# Shaping a minibinder against a bacterial metallohydrolase

We begin with a helical minibinder of 77 residues, resting two of its helices against a bacterial metallohydrolase of the TIGR04338 family.

Here is the starting design: MRELAEKIERAVESGASAEELKRLLREFLDIMEENGIPSEIHEAKFAARMLQDPDKSNREIAILFMHPVVEKFEERQ

And here is the target: MIGADVPRDSQRARVYAAEAFVRTLFDRVTAHGSPTVEFFGTQLTLPPEGRFGSVASVQRYVDDVLALPAVGQNWPTVSPVRVRARRAATAAHYENHGGTGTIAVPDRHTAGWAMRELVVLHEVAHHLCQVPPPHGPEFVATVCTLTELVMGPEVGHVFRVVYAQEGVR

Computed backbone of the complex, before any changes:
């Protein structure tokens, strides 16, 4: 509550747990060969989730996302972001050095989460939301809006519900 | 931990009593809280809540969510 809470990234683990649950929903769609799931009393149709075979394909996807008119409308100061390989790592992350943003992704597509569309959009959200802490309410709102714009309103809805269920604010 | 997760799955699928399920989930959470890192603990707590959700579809998703959580935990041990 006091100023010390603003610089602390207190809901980081909750954000990641909620997002892992969202990824499980998409995996269920893939496993069942049907885009439809029942989710908290509502039947939803989920789009297929993109998967990326290379750093170059992630870069192209990120460039395409940032070029969407709706993204420019919601984040008018958006700038390009470079995607690079991340050595000796299993997770993606976002870096900002001197005002220049970079998304670092593992340089191989082993195990399914680091090179998937939902993981990439998480890092794009860090690029779009520079308000600390990294997983604060502004970041959470950015993920919900970004996924709605890129993947459709049902995906945005899923994120909002799962974040709420995990107590993410 | 894998054996406990299988017991939990069977209890949910068979419609075991709320008390039996809560007993199993308490054991699950105790282990995770004593041995897990923060992300594992939050995932485990979320899984435990959803495994008790009144909606069968949510419980089915929770089972699918629980197993990877357990596997990541076991691999780190």

All structures and binding effects here are model predictions, and experiments might show something different.

On the binder's third helix, His42 and Glu43 lie along a target helix, while Phe46, Arg49 and Met50 cover a patch that includes the target's Phe21, Phe40 and Gln165. The fourth helix brings Ile61 and Phe65 to that same Phe21, and Glu60 pairs with the target's Arg28. Each step makes one or more changes to the binder and is compared with the parent, the best design so far.

## The contact helices and their surroundings

First, take tryptophan in place of His42, glycine in place of Ile61 and valine in place of Phe65. This variant's engagement with the target likely fades. In the parent, His42 meets the target's Ala13 and Arg14, while Ile61 and Phe65 cover its helix around Phe21. The variant has no reliable placement. Lost hydrophobic packing is a plausible cause, but we cannot separate the three changes.

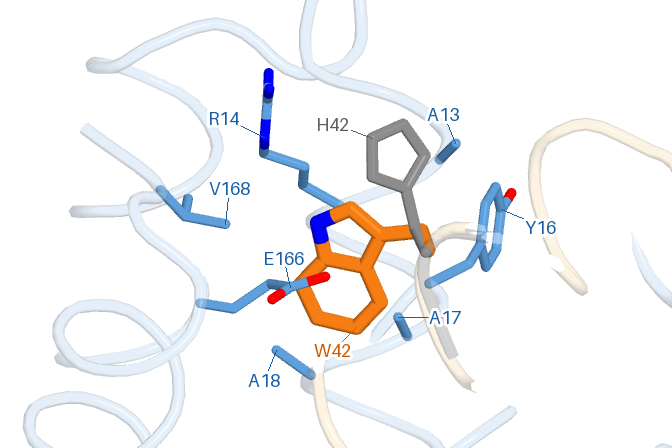
Tryptophan (orange) in place of His42 (gray), laid onto the parent's pose, with target residues including Ala13 and Arg14 in blue. Each close-up shows one of several predicted models, with close polar atoms joined by dashes; the text goes by what most predictions agree on, which may be fewer bonds.

Tyrosine in place of Phe46 is a predicted loss for binding. The parent's ring sits among the target's Phe21, Val162, Gln165 and Glu166, whereas the variant's position is uncertain. Tyrosine adds only a hydroxyl, so this spot may have little room for extra length or polarity.

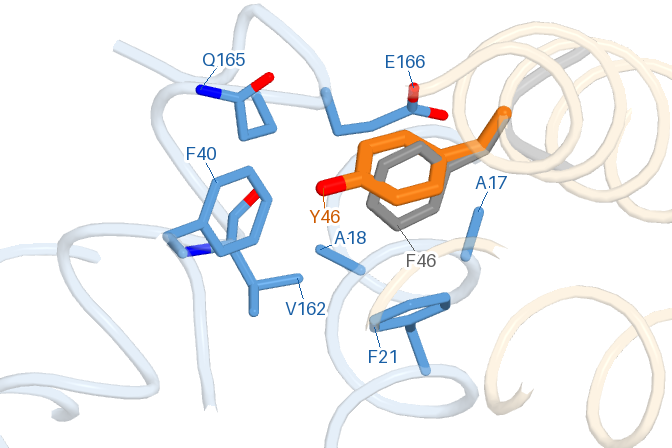
Tyrosine in place of Phe46, overlaid on the parent's pose near the target's Phe21, Val162, Gln165 and Glu166.

In our calculations, valine in place of Ser39 is predicted to weaken binding. Serine only grazes the target's Ala13, and no dependable complex emerges with valine. Perhaps its branching close to the backbone suits the helix poorly.

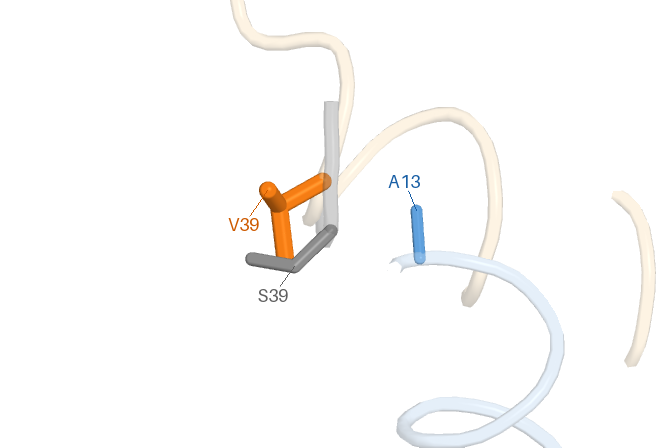
Valine in place of Ser39, beside the target's Ala13.

With arginine in place of Gln77, interaction with the target is expected to be about the same. Neither side chain makes a lasting target contact from the binder's tail, so the new charge has no evident partner. We keep the parent.

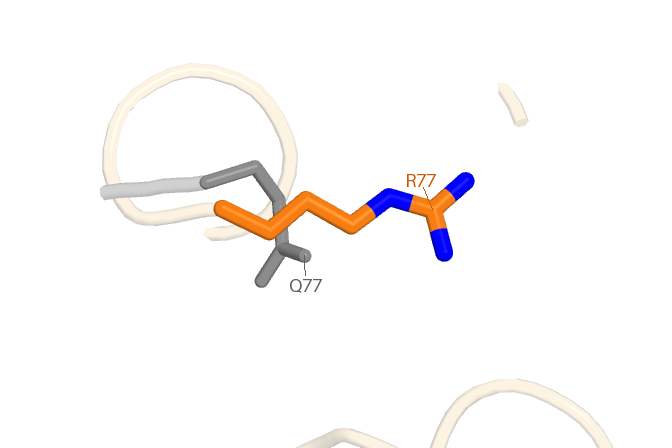
Arginine in place of Gln77, with no target residue close enough to draw.

With proline in place of Asp53, predicted engagement fades. This loop aspartate just brushes the target's Phe40, and the variant cannot be placed with confidence. Proline restricts the backbone, so it may distort the link between the contact helices.

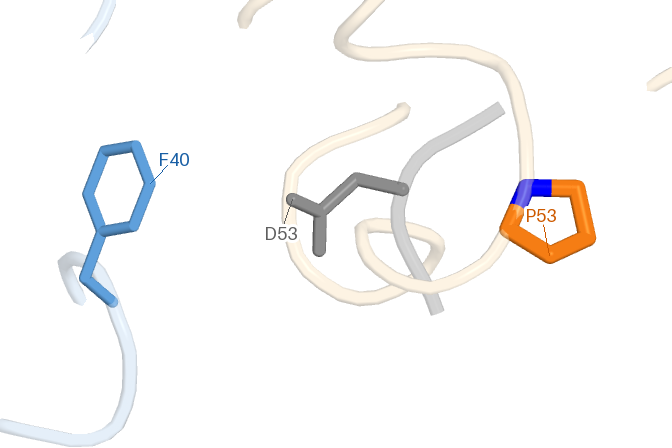
Proline in place of Asp53, laid onto the parent's pose near the target's Phe40.

Phenylalanine in place of Pro38, methionine in place of His42 and asparagine in place of Phe65 are together a computed loss for binding. In the parent, the first two positions lie by the target's Ala13, and Phe65 covers its Ala20, Phe21 and Thr24. How the variant sits is unclear. A small polar amide seems a poor substitute for that ring, though any of the changes could contribute.

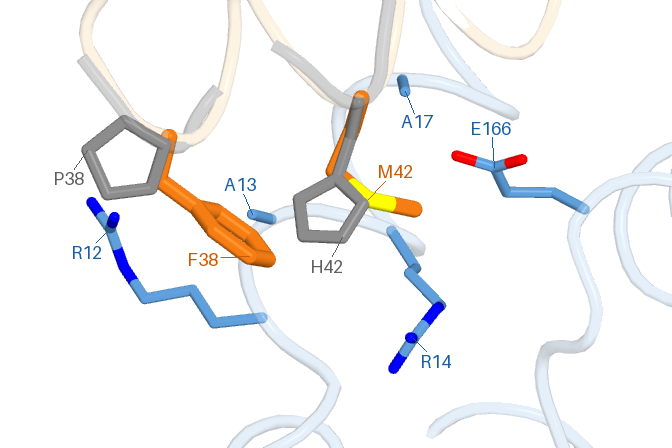
Methionine in place of His42 and phenylalanine in place of Pro38, overlaid on the parent's pose near the target's Arg12, Ala13 and Arg14.

## Along the target helix bearing Phe21

Glutamate in place of Ser39 is predicted to strengthen binding. Where serine hardly reaches the target's Ala13, glutamate rests against its Tyr16. The longer side chain probably supplies reach that serine and valine lack, and glutamate is also comfortable in helices. This variant becomes the parent.

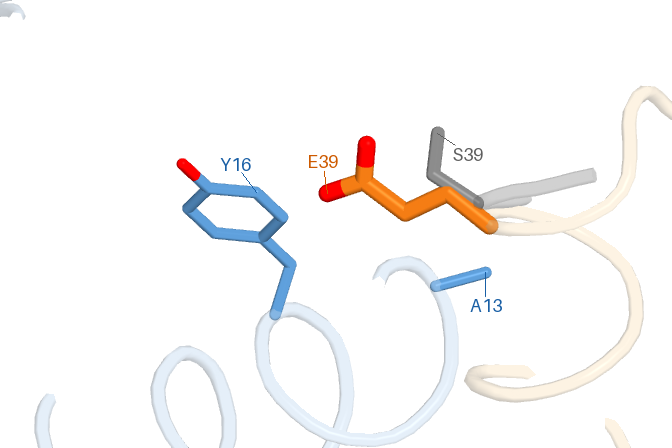
Glutamate in place of Ser39, with the target's Ala13 and Tyr16.

With glutamate in place of Ile61, interaction is expected to be strongly disfavoured. Isoleucine nestles among the target's Phe21, Leu25 and Arg28, and the variant finds no convincing fit. Even with arginine nearby, taking a carboxylate out of water and into this greasy patch is probably costly.

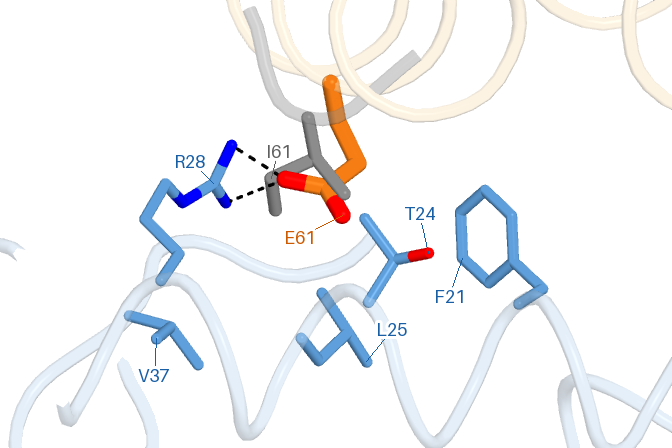
Glutamate in place of Ile61, among the target's Phe21, Leu25 and Arg28.

Alanine in place of Glu43, leucine in place of Phe46 and valine in place of Ile63 are together a predicted gain for binding. Alanine keeps the contact with the target's Ala17. Leucine retains the target's Phe21 and Gln165 but gives up Val162 and Glu166, and binder position 63 has no steady contact before or after. Smaller side chains may let the helix settle more comfortably, although this step alone cannot assign credit. All three changes go forward.

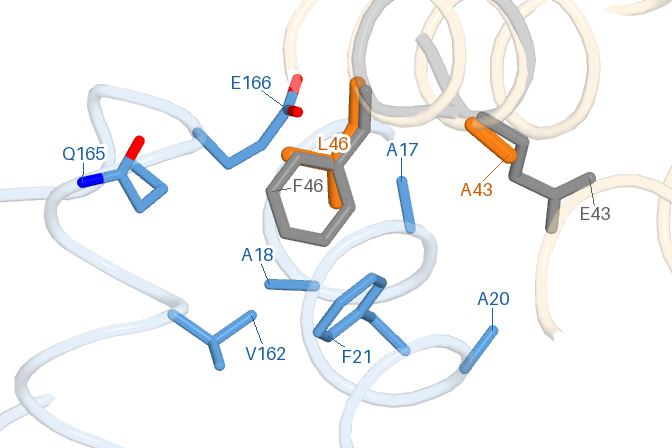
Leucine in place of Phe46 and alanine in place of Glu43, near the target's Ala17, Phe21 and Gln165.

With methionine in place of Pro38, modelled engagement falls sharply. Proline skims the target's Ala13, and methionine holds no stable contact. So small a difference does not explain the drop; proline may matter for the local backbone shape.

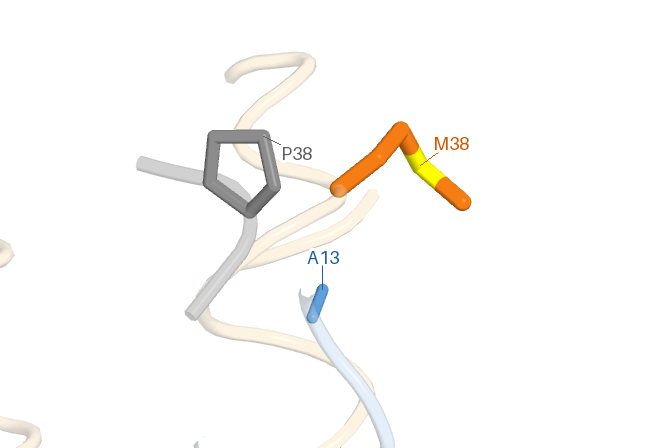
Methionine in place of Pro38, near the target's Ala13.

## The target loop and the patch around Gln165

Our calculations predict that tyrosine in place of Asp55 strengthens binding. In the parent, this loop aspartate hydrogen-bonds to the backbone of the target's Gly41. Tyrosine instead lies against both Phe40 and Gly41 there, and its broad ring may more than repay the lost bond. It also removes a negative charge that sits near the target's Glu38 in the starting design. We carry tyrosine forward.

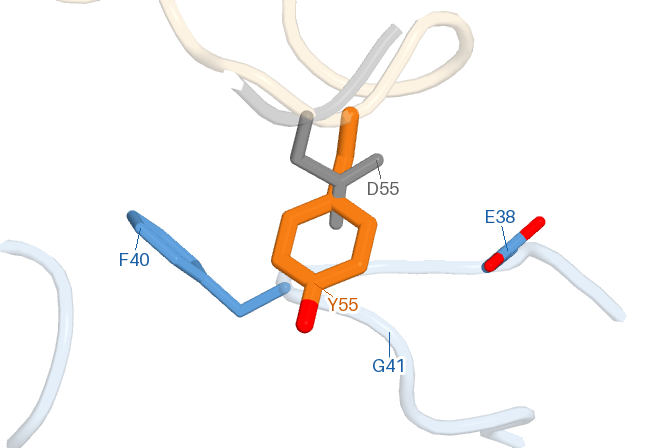
Tyrosine in place of Asp55, with the target's Glu38, Phe40 and Gly41.

With glutamine in place of Arg49, valine in place of Ala62 and glutamate in place of Leu64, interaction is predicted to be heavily disfavoured. The parent's Arg49 hydrogen-bonds to the backbone of the target's Gln165, while Ala62 grazes its Phe21 and Leu64 leans on its Arg28. The variant has no trustworthy placement. A lost bond, crowding or poorer packing could each play a part.

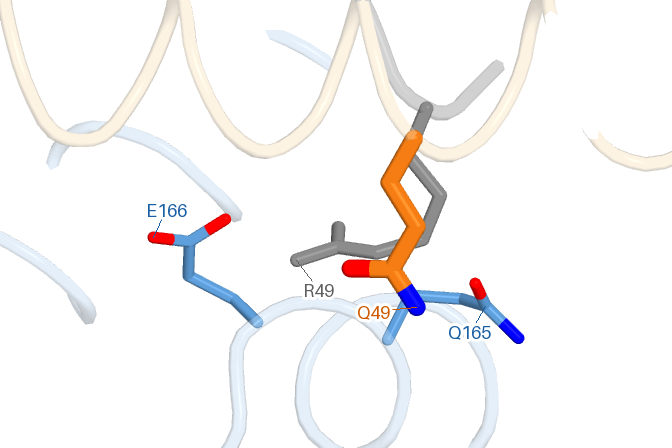
Glutamine in place of Arg49, laid onto the parent's pose beside the target's Gln165 and Glu166.

Now put phenylalanine in place of Leu46, and predicted engagement drops steeply. In this parent, leucine touches the target's Phe21, while the restored ring also reaches Val162, Gln165 and Glu166. But look along the binder's helix: His42 loses a hydrogen bond to the target's Glu166, and Glu39 leaves the target's Tyr16 for its Ala13 and a salt bridge with its Arg12. The ring may push the helix into a less suitable position despite touching more. Because this change stands alone, it supports leucine as a contributor to the earlier combined gain.

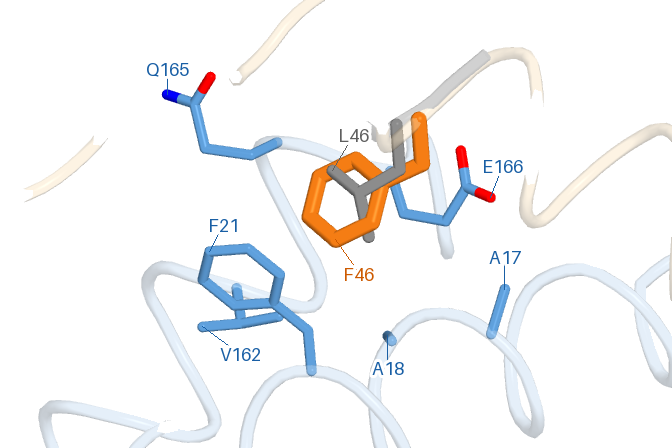
Phenylalanine in place of Leu46, among the target's Phe21, Val162, Gln165 and Glu166.

Tyrosine in place of Arg49 is a large predicted loss for binding. Arginine donates a hydrogen bond to the backbone of the target's Gln165, and with tyrosine no clear bound arrangement appears. Arginine's reach and positive charge may both count here, which would also fit the variant containing glutamine.

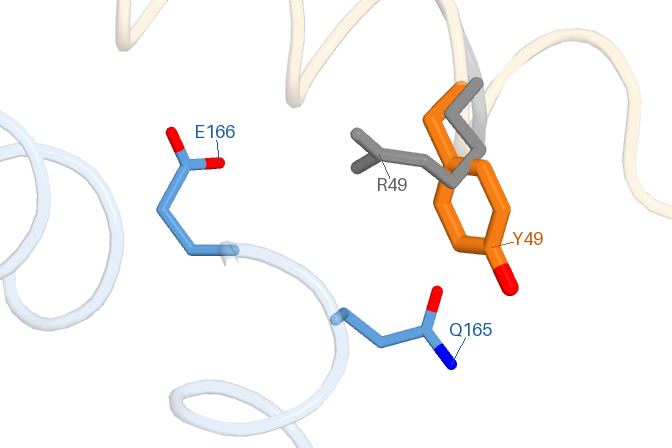
Tyrosine in place of Arg49, overlaid on the parent's pose by the target's Gln165 and Glu166.

## The rim by the target's Ala13, and the binder's fourth helix

Tryptophan in place of Pro38 is computed to weaken binding greatly. Proline has only a glancing contact with the target's Ala13, yet the variant cannot be reliably positioned. As with methionine, a larger hydrophobic side chain seems unable to replace what proline does for the backbone.

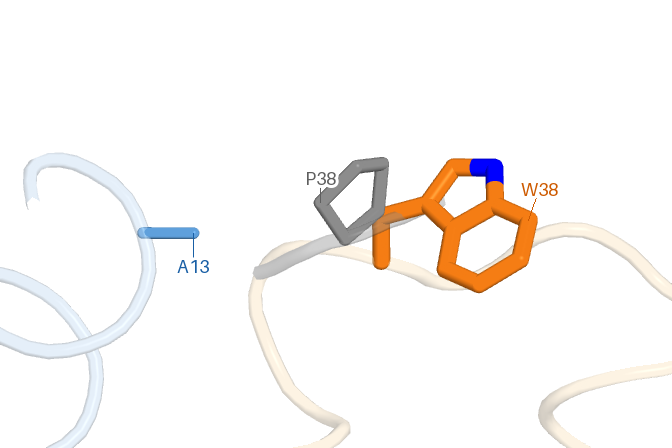
Tryptophan in place of Pro38, beside the target's Ala13.

With valine in place of Pro38, valine in place of Asn58 and methionine in place of Ile61, interaction is expected to be strongly disfavoured. The parent's Asn58 touches the target's Phe40 and hydrogen-bonds to its backbone, while Ile61 fits against the target's Phe21, Leu25 and Arg28. The variant's placement is unresolved. Valine's side chain cannot form that bond, methionine has a different shape, and proline is gone again, so no single cause stands out.

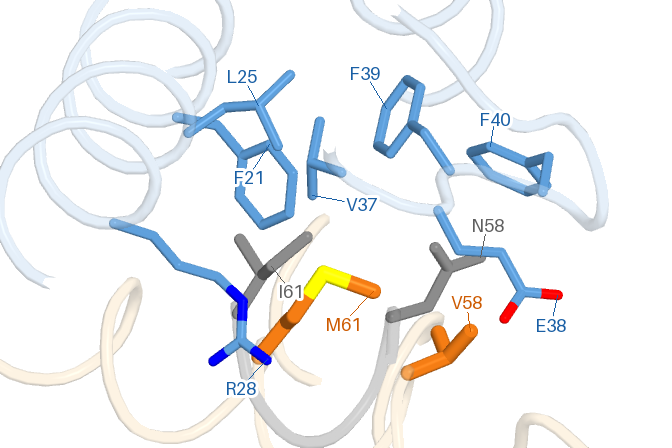
Methionine in place of Ile61 and valine in place of Asn58, laid onto the parent's pose near the target's Phe21, Leu25, Arg28 and Phe40.

## The whole interface

The best design carries Glu39, Ala43, Leu46, Tyr55 and Val63. It ranks far above the start in predicted binding, and its interface is modelled with confidence.

Here is its sequence: MRELAEKIERAVESGASAEELKRLLREFLDIMEENGIPEEIHAAKLAARMLQDPYKSNREIAVLFMHPVVEKFEERQ

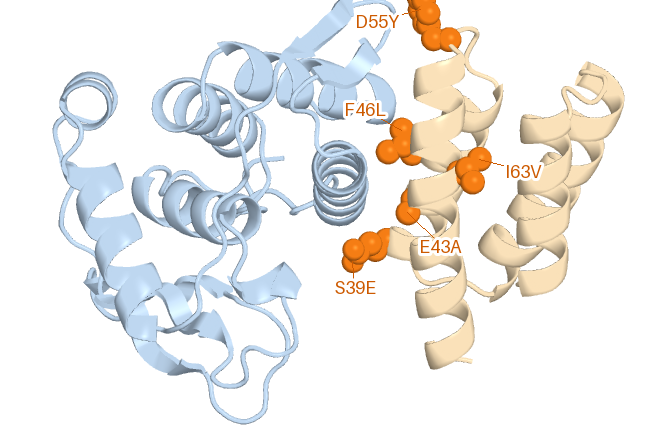
The whole final complex, with the target pale blue, the binder pale orange and side chains that differ from the start as orange spheres.

So what does this target want? The predictions favour a hydrophobic centre around its Phe21, supplied by the binder's Leu46, Met50, Ile61 and Phe65. Position 46 does better with leucine than with an aromatic ring, and position 61 with isoleucine than with a negative charge.

Around that centre, the favoured design has a long side chain, Glu39, reaching the target's Tyr16, and an aromatic one, Tyr55, lying on its loop. The binder's His42, Arg49, Ser57 and Asn58 provide hydrogen bonds, mostly to the target's backbone, while Glu60 and Leu64 meet the target's Arg28 with opposite charge and packing. Several of these roles rest on the modelled structure, since no step isolates them.

The predictions argue for keeping the binder's Pro38 and Arg49, and for avoiding valine at 39, proline at 53, glutamate at 61 and aromatic bulk at 46, even where that bulk touches more of the target.